# Substitutions in a minibinder for a short-chain alcohol dehydrogenase-like protein

The target, a bacterial short-chain alcohol dehydrogenase-like protein: MRGVLVTGGSRGIGRAVATAFAAGGDRVAVQYAGRRADAERTMRELPGTGHTLIQADLGESGAAERVVAEAVAALGSVDVLVNNAAVAPTEETRHSIAQTSLDHWQQVWRRMVDVNLLGAADLCWATARHLVDRGADGAIVNVGSRGAFKGEPDFPAYGATKAALHALGQSLAVALAPHGITVTSVAPGFIATERQTAKLSGPEGERLRAESPFGRVGTPEEIAAVVHFLASPAAKWTSGTVVDLNGASHLRT

The starting minibinder: MTRAELRIRILEVLLKIKDKDAARDAAYEIAEADGVEDDDFYDDIEAMLSYSEEQLERKLERLMR

Predicted complex (target, then binder):
């Protein structure tokens, strides 16, 4: 039985990841920033007991240390960290270089760096120190993006921060291997979330489904299954990898 | 309301209410009362919650042109 910290666990991929670990018999700390109702729904849906909910804005100074300390206090340990929280690419965070003001460009860049990269890096630090100080094996799995490789013309800060997160994971995989800690990443393509049925039914949905030769978008559960495997002892030799989870919609070597 | 009108109303609430948690609750209530179920719109509210007061004012001015 492991202690697992999942960031951004109130919806979508994060909820599916929290559910997969809980179904495997682990105790899960779910971090969320905003919508409490969704986070509480995740908690109600988790199988098993001993789970906890932690509110934090990971862009704020000191938040990562506090989140890990609270998770340790509630779970007894943090043996797996899943970095899933991010500032999402939405209409409000759109920053197309030819269209946006410099002020908006800079604001989105700084916010995405603070949350998607620096918050995740600080969580990695706090989790790694906790594991090293205990002499314990562990796993870190970073949820990156296909956009880190394919490019994000309307969200370049998102693509950049996810690429940086992949690179951070590789550096920490090398550094933490002597301590028995694996560090891996997944790079999802477009994934269907709750409340996107109308979008997926219309012309934009046709374009999104056509990106994959499977003719559909991926599910949060498909991502979560791989995240869960990557955090297992059986996956130790995967440390340092970035696993593409995009339904063959983007191929790289 | 239209999504543009909702954004304006939300920005006004975020400027009025200083406490971040209270502002979030008020903004969510506005969206929920209008029947918004789209996750992207709630993520937009979270993005706007990270704006400074000056940025909120400039955003509102641009939308009301």
């Amino acid at each position: 039985m492991r202690g697992v910290l999942v960031t951004g666990g109130s919806r979508g991929i994060g909820r599916a990841v929290a559910t997969a670990f809980a179904a495997g018999g682990d105790r899960v700390a779910v971090q969320y920033a905003g919508r409490r109702a969704d986070a509480e729904r995740t908690m109600r849906e988790l199988p098993g007991t001993g789970h906890t909910l932690i509110q934090a804005d990971l862009g704020e100074s000191g938040a990562a240390e506090r989140v890990v300390a609270e998770a340790v206090a509630a779970l007894g340990s943090v043996d797996v960290l899943v970095n899933n929280a991010a500032v999402a690419p939405t209409e409000e965070t759109r920053h197309s270089i030819a269209q946006t003001s410099l002020d908006h460009w800079q604001q989105v860049w700084r916010r995405m760096v603070d949350v998607n990269l620096l918050g995740a890096a600080d969580l990695c630090w706090a989790t790694a120190r906790h594991l090293v100080d205990r002499g314990a094996d562990g796993a870190i799995v970073n949820v990156g993006s296909r956009g880190a490789f394919k490019g994000e013309p309307d969200f370049p800060a998102y693509g950049a921060t996810k690429a940086a997160l992949h690179a951070l994971g590789q550096s920490l995989a090398v550094a933490l291997a002597p301590h028995g800690i694996t560090v891996t990443s997944v790079a999802p393509g477009f994934i269907a979330t709750e409340r996107q049925t109308a979008k997926l039914s219309g012309p934009e949905g046709e374009r999104l489904r056509a990106e994959s030769p499977f003719g559909r978008v991926g599910t949060p559960e498909e991502i979560a299954a791989v995240v869960h495997f990557l955090a297992s002892p059986a996956a130790k030799w995967t440390s340092g990898t970035v696993v593409d989870l995009n339904g063959a919609s983007h191929l790289r070597t | 309301m239209t999504r543009a009108e909702l954004r304006i109303r939300i920005l006004e609430v975020l400027l009025k209410i200083k406490d971040k948690d209270a502002a979030r609750d008020a903004a969510y209530e506005i969206a929920e009362a209008d029947g918004v179920e789209d996750d992207d719109f709630y993520d937009d509210i979270e993005a706007m919650l990270s704006y400074s007061e000056e940025q909120l004012e400039r955003k509102l001015e641009r939308l009301m042109r």

Every structure and binding effect described here is predicted by computation, not measured.

## Helices 3 and 4

Claim: the p.Gln55His mutant is a better predicted binder than the starting design. Agree or disagree? Agree, and it becomes the incumbent. In binder helix 4, Gln55 only rests against target Gln107. Histidine keeps that contact and also packs against and hydrogen-bonds to target Asp103 and His104, probably helped by its flat ring with polar nitrogens.

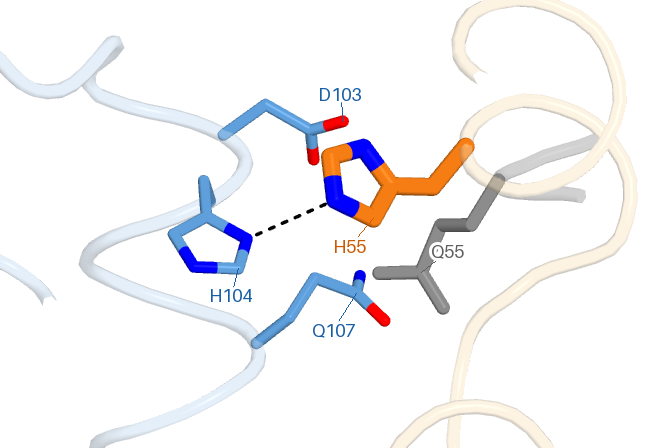
The p.Gln55His substitution, old side chain gray and new orange, with target Asp103, His104 and Gln107 in blue. Dashes in these pictures mark polar contacts in a single prediction; a bond that most other predictions lack is treated as absent in the text.

If we introduce p.Ser52Tyr+p.His55Thr, does predicted binding go down? Yes, steeply, and no reliable bound structure emerges. In the incumbent, the loop residue Ser52 hydrogen-bonds through its backbone to target Gln107. Tyrosine may be too bulky there, or threonine too short to replace His55, but the effects cannot be separated.

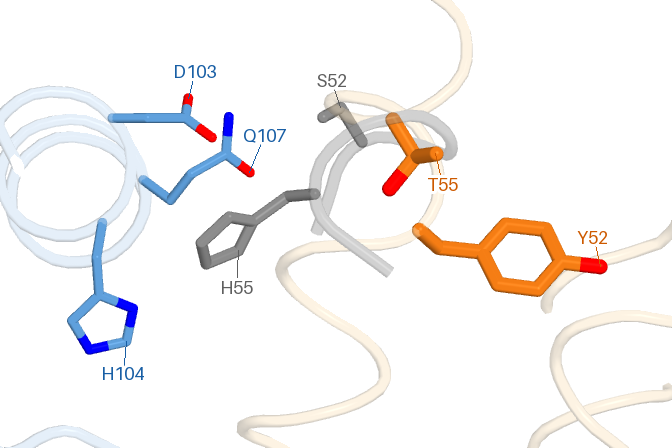
The p.Ser52Tyr+p.His55Thr mutant laid onto the earlier design's pose, with target Asp103, His104 and Gln107.

Is predicted binding lost with p.Asp44Ser+p.His55Thr? Yes, it declines sharply, again without a trustworthy pose. The incumbent's Asp44, in helix 3, hydrogen-bonds to target Thr90 and the backbone of target Glu92. Both replacements are shorter and may fall short of their partners. Threonine 55 is shared with the previous mutant, which casts suspicion on it without isolating it.

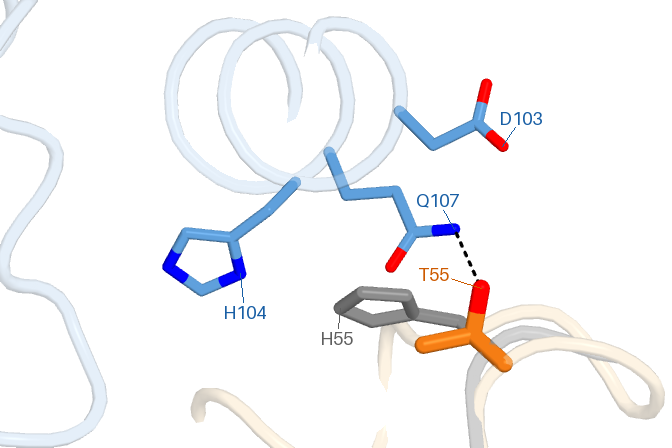
The p.His55Thr substitution with target Asp103, His104 and Gln107.

Does p.Ser50Glu make this a weaker predicted binder? Yes, weaker. Ser50, in binder helix 3, lies against target Arg111. Glutamate adds a salt bridge to that arginine but also approaches the negative target Asp57, and binder Asp39 loses its salt bridge to target Arg11. These costs seem to outweigh the new charge pair.

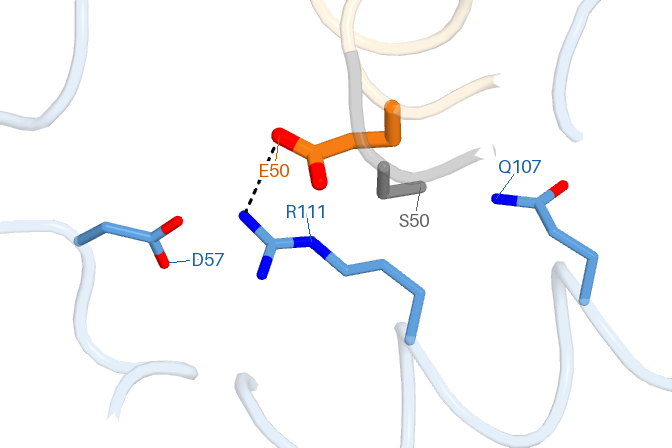
The p.Ser50Glu substitution with target Asp57, Gln107 and Arg111.

## Helix 2, helix 3 and the following loop

How would you characterise the effect of p.Tyr28Met on predicted binding? Neutral: it is about the same, and the incumbent stays. In binder helix 2, Tyr28 covers target Gly34 and Arg35, whereas methionine touches only Gly34. The ring's contact with Arg35 appears dispensable, though a new salt bridge from binder Asp40 to target Arg195 may compensate.

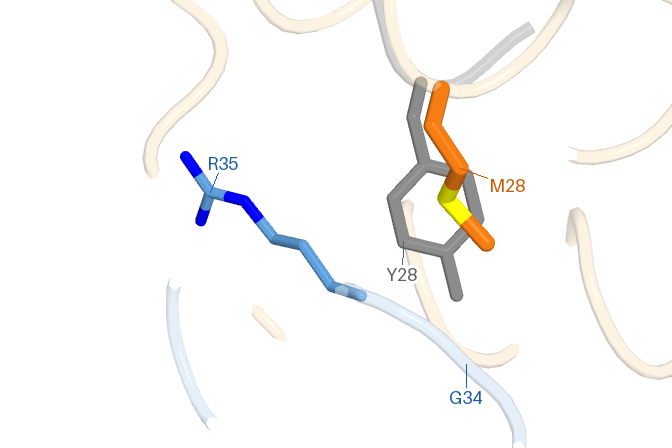
The p.Tyr28Met substitution with target Gly34 and Arg35.

Is the p.Tyr42Phe+p.Tyr51Phe mutant predicted to bind more tightly than the incumbent? Yes, more tightly, and both substitutions are carried forward. Each removes a hydroxyl. Binder position 42, in helix 3, packs against target Arg35 either way. In the loop, Tyr51 hydrogen-bonds to target Glu92 and touches Gln107, while Phe51 leaves Glu92 and settles against target His104, Gln107 and Val108. This repacking could explain the gain, although neither substitution is tested alone.

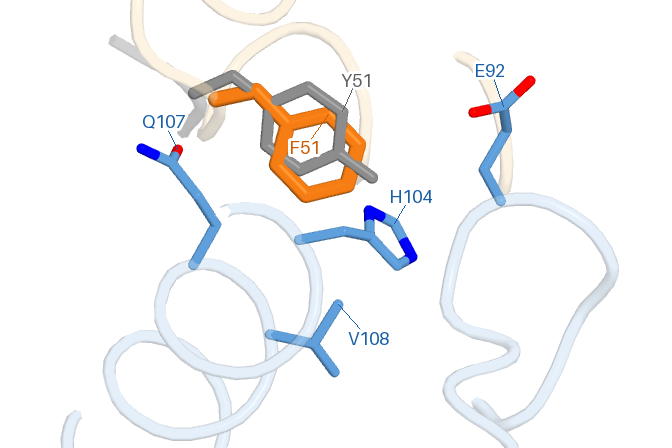
The p.Tyr51Phe substitution with target Glu92, His104, Gln107 and Val108.

Claim: p.Arg24Pro+p.Asp44Ser gives a better predicted binder than the incumbent. Agree or disagree? Disagree; it is worse, and the binder shifts on the target. Serine still touches target Glu92 but lacks Asp44's hydrogen bonds to target Thr90 and the Glu91 and Glu92 backbone. Binder position 24 moves from target Gly34 to Glu60, and proline may distort helix 2. Either change could be responsible.

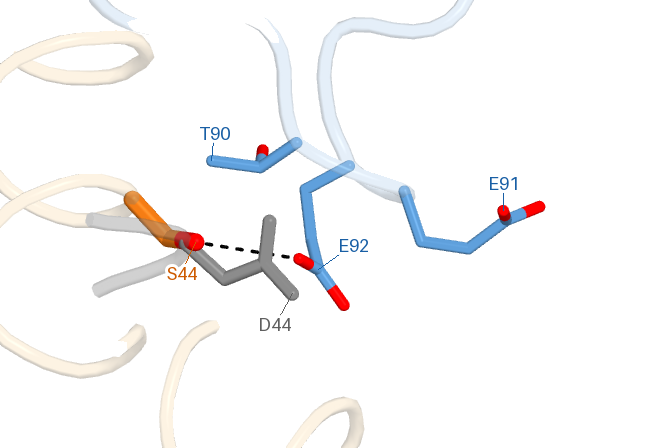
The p.Asp44Ser substitution with target Thr90, Glu91 and Glu92.

If we introduce p.Asp44Asn, does predicted binding go down? No, it holds roughly steady, and the incumbent keeps its aspartate. Asparagine gives up the hydrogen bond to the target's Glu91 backbone but retains those to Thr90 and the Glu92 backbone. Since it is nearly the same size, length and hydrogen bonding seem to matter more here than charge.

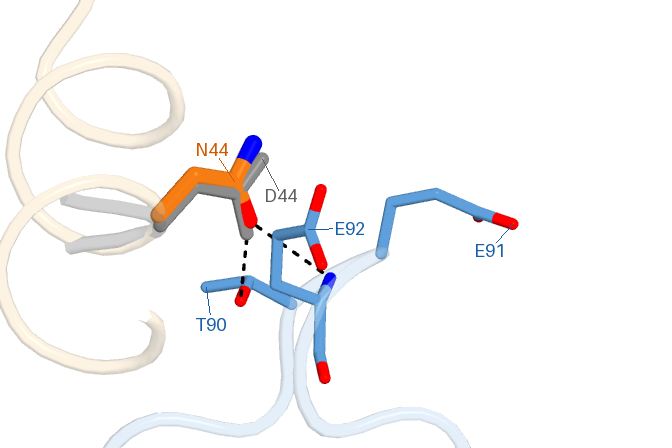
The p.Asp44Asn substitution with target Thr90, Glu91 and Glu92.

## Helix 4

Is predicted binding lost with p.Leu56Lys+p.Glu57Arg? No, it is gained, and this mutant becomes the incumbent. Neither binder position makes a steady target contact before or after, so local contacts do not explain the result. Elsewhere, binder Lys20 gains salt bridges to target Asp57 and Glu60, while binder Phe51 leaves target Val108. The added positive charge might help indirectly.

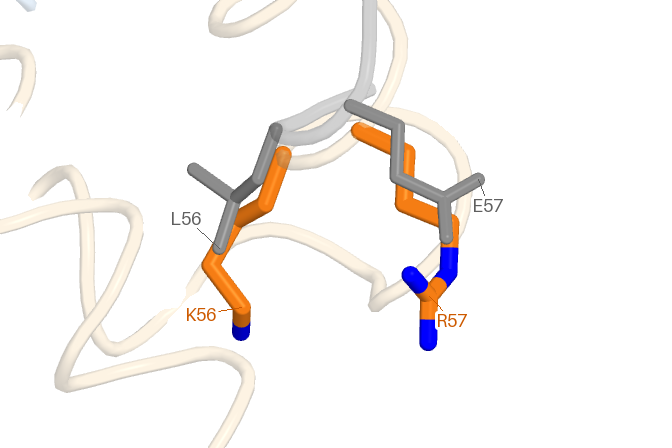
The p.Leu56Lys+p.Glu57Arg substitutions, with no target residue close enough to draw.

## Helix 3 and its neighbours

Does p.Asp39Glu+p.His55Gln make this a weaker predicted binder? Yes, much weaker. Asp39, in binder helix 3, forms salt bridges with target Arg35 and Arg195. The longer glutamate keeps a hydrogen bond to target Thr193 but loses those bridges and nears the like-charged target Glu194. Meanwhile, binder Gln55 gives up target Asp103 and His104, reversing an earlier gain. Both substitutions plausibly contribute.

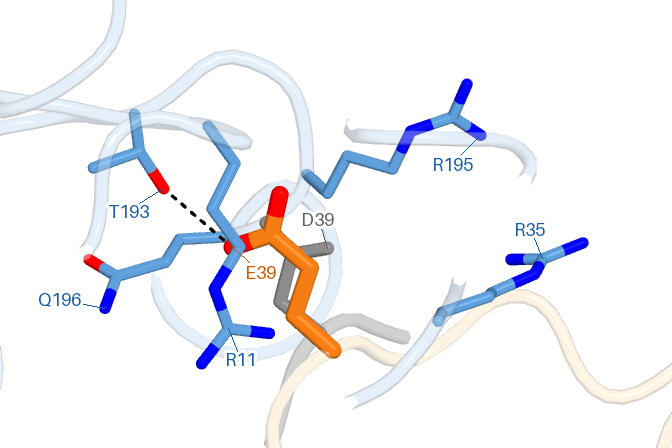
The p.Asp39Glu substitution with target Arg11, Arg35, Thr193, Arg195 and Gln196.

How would you characterise the effect of p.Arg24Met+p.Asp44Glu? Unfavourable: predicted binding suffers. Methionine rests on target Gly34 as binder Arg24 does. Glutamate at binder position 44 keeps the hydrogen bond to the target's Glu91 backbone, loses those to Thr90 and the Glu92 backbone, and brings its charge near that of Glu92. This makes it the likelier cause.

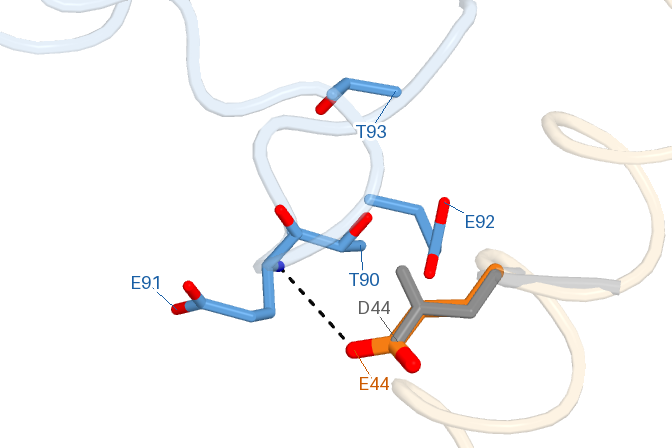
The p.Asp44Glu substitution with target Thr90, Glu91, Glu92 and Thr93.

Is the p.Phe51Leu mutant predicted to bind more tightly than the incumbent? No, far less tightly. Binder Phe51 packs against target His104 and Gln107, but leucine only grazes target Glu92 and Gln107. The neighbouring binder Ser52 also loses its backbone hydrogen bond to Gln107. Hydrophobicity alone seems insufficient, and the site probably needs a ring's reach and flat face.

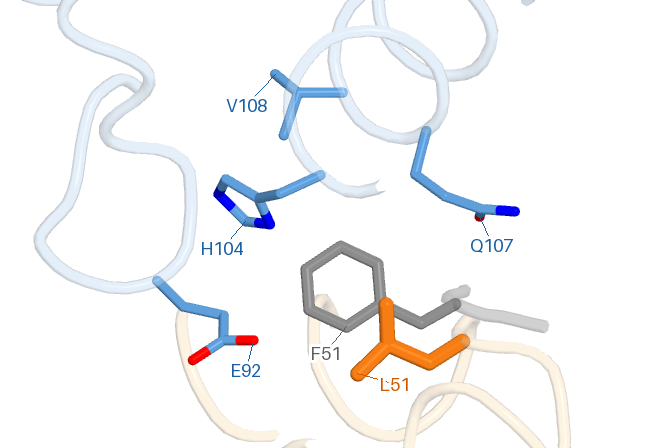
The p.Phe51Leu substitution with target Glu92, His104, Gln107 and Val108.

Claim: p.Asp39Gln+p.Met48His gives a better predicted binder than the incumbent. Agree or disagree? Disagree; it is far worse. In binder helix 3, His48 keeps methionine's contact with target Glu92 and adds a hydrogen bond. Neutral Gln39, however, only touches target Arg11, without aspartate's salt bridges to target Arg35 and Arg195 or its hydrogen bond to Thr193. The contacts point to position 39, though it is not changed alone.

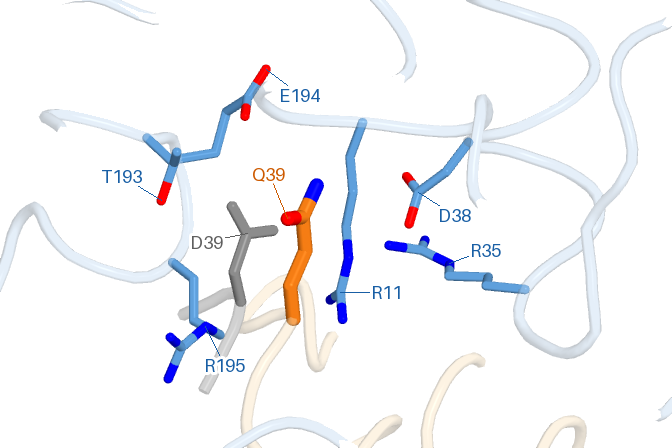
The p.Asp39Gln substitution with target Arg11, Arg35, Asp38, Thr193, Glu194 and Arg195.

If we introduce p.Asp44Glu by itself, does predicted binding go down? Yes, it drops steeply. Glutamate still touches target Thr90 and Glu92 but makes none of aspartate's hydrogen bonds, and its charge sits near that of Glu92. The extra methylene apparently carries the carboxylate past its partners. The milder loss alongside p.Arg24Met may reflect the backbone hydrogen bond retained there.

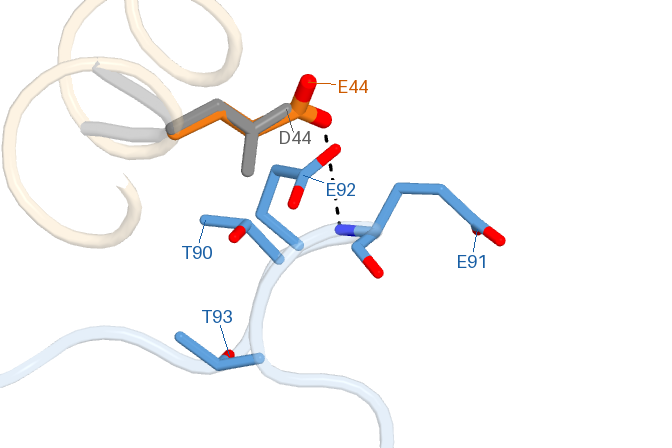
The p.Asp44Glu substitution with target Thr90, Glu91, Glu92 and Thr93.

Is predicted binding lost with p.Phe51Met+p.His55Glu? Yes, it declines sharply. Binder Met51 lies against target Glu92 in place of His104 and Gln107. Binder Glu55 keeps only the Gln107 contact, and its charge is a poor match for target Asp103. Neither position now reaches target His104, which may explain the loss, though their shares are unknown.

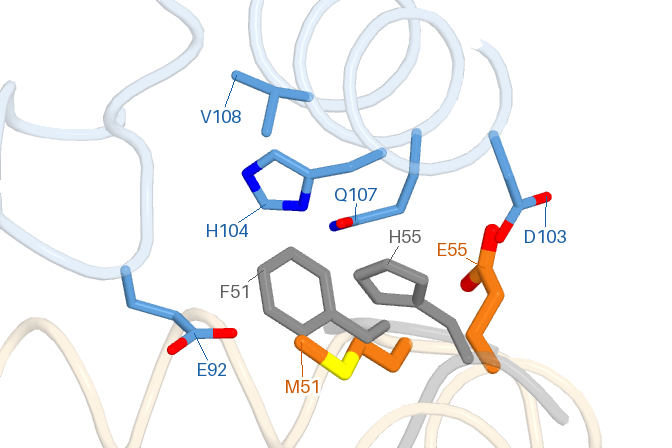
The p.Phe51Met+p.His55Glu substitutions with target Glu92, Asp103, His104, Gln107 and Val108.

Does p.Asp44Pro make this a weaker predicted binder? Yes, far weaker, with no dependable bound structure. Proline's side chain cannot reproduce binder Asp44's hydrogen bonds to target Thr90 and the Glu91 and Glu92 backbone. Lacking a backbone NH, it may also kink helix 3, which supplies much of the interface.

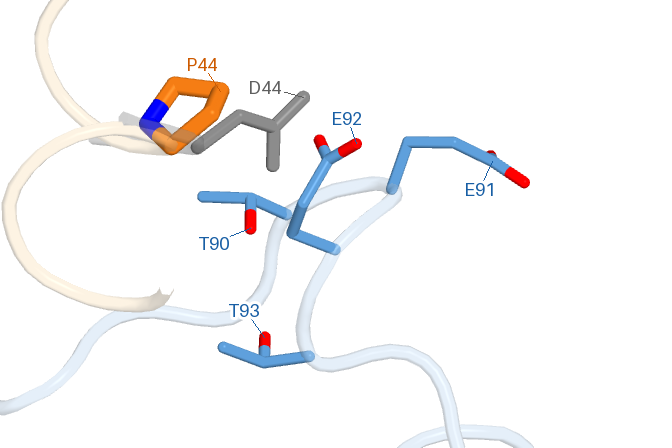
The p.Asp44Pro substitution with target Thr90, Glu91, Glu92 and Thr93.

## The whole interface

The best design carries p.Tyr42Phe+p.Tyr51Phe+p.Gln55His+p.Leu56Lys+p.Glu57Arg. It has a confidently modelled interface and is predicted to bind far better than the starting design.

Its sequence: MTRAELRIRILEVLLKIKDKDAARDAAYEIAEADGVEDDDFFDDIEAMLSFSEEHKRRKLERLMR

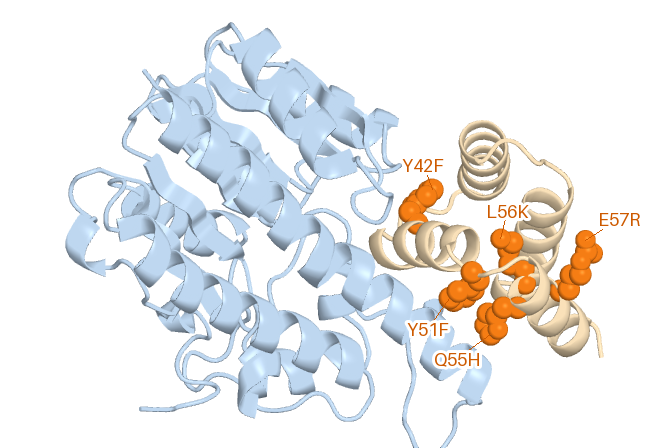
The final complex, with the target pale blue, the binder pale orange and side chains that differ from the start as orange spheres.

The predictions favour an interface carried by binder positions 39, 44, 51 and 55. Aspartate suits position 39, where it pairs with target Arg35 and Arg195, although its replacements are tested only alongside other substitutions. Position 44 needs a short hydrogen-bonding side chain, aspartate or asparagine, for target Thr90 and the adjoining backbone. Phenylalanine at 51 and histidine at 55 present rings to target His104 and Gln107, with the histidine also hydrogen-bonding to target Asp103.

Binder position 28 tolerates methionine, and lysine at 56 with arginine at 57 is favoured as a pair despite making no steady target contact. The predictions disfavour longer side chains at 39, glutamate or proline at 44, glutamate at 50, and giving up the ring at 51 or 55. Above all, they argue against placing a carboxylate where it crowds one of the target's own acidic side chains without enough hydrogen bonds or salt bridges in return.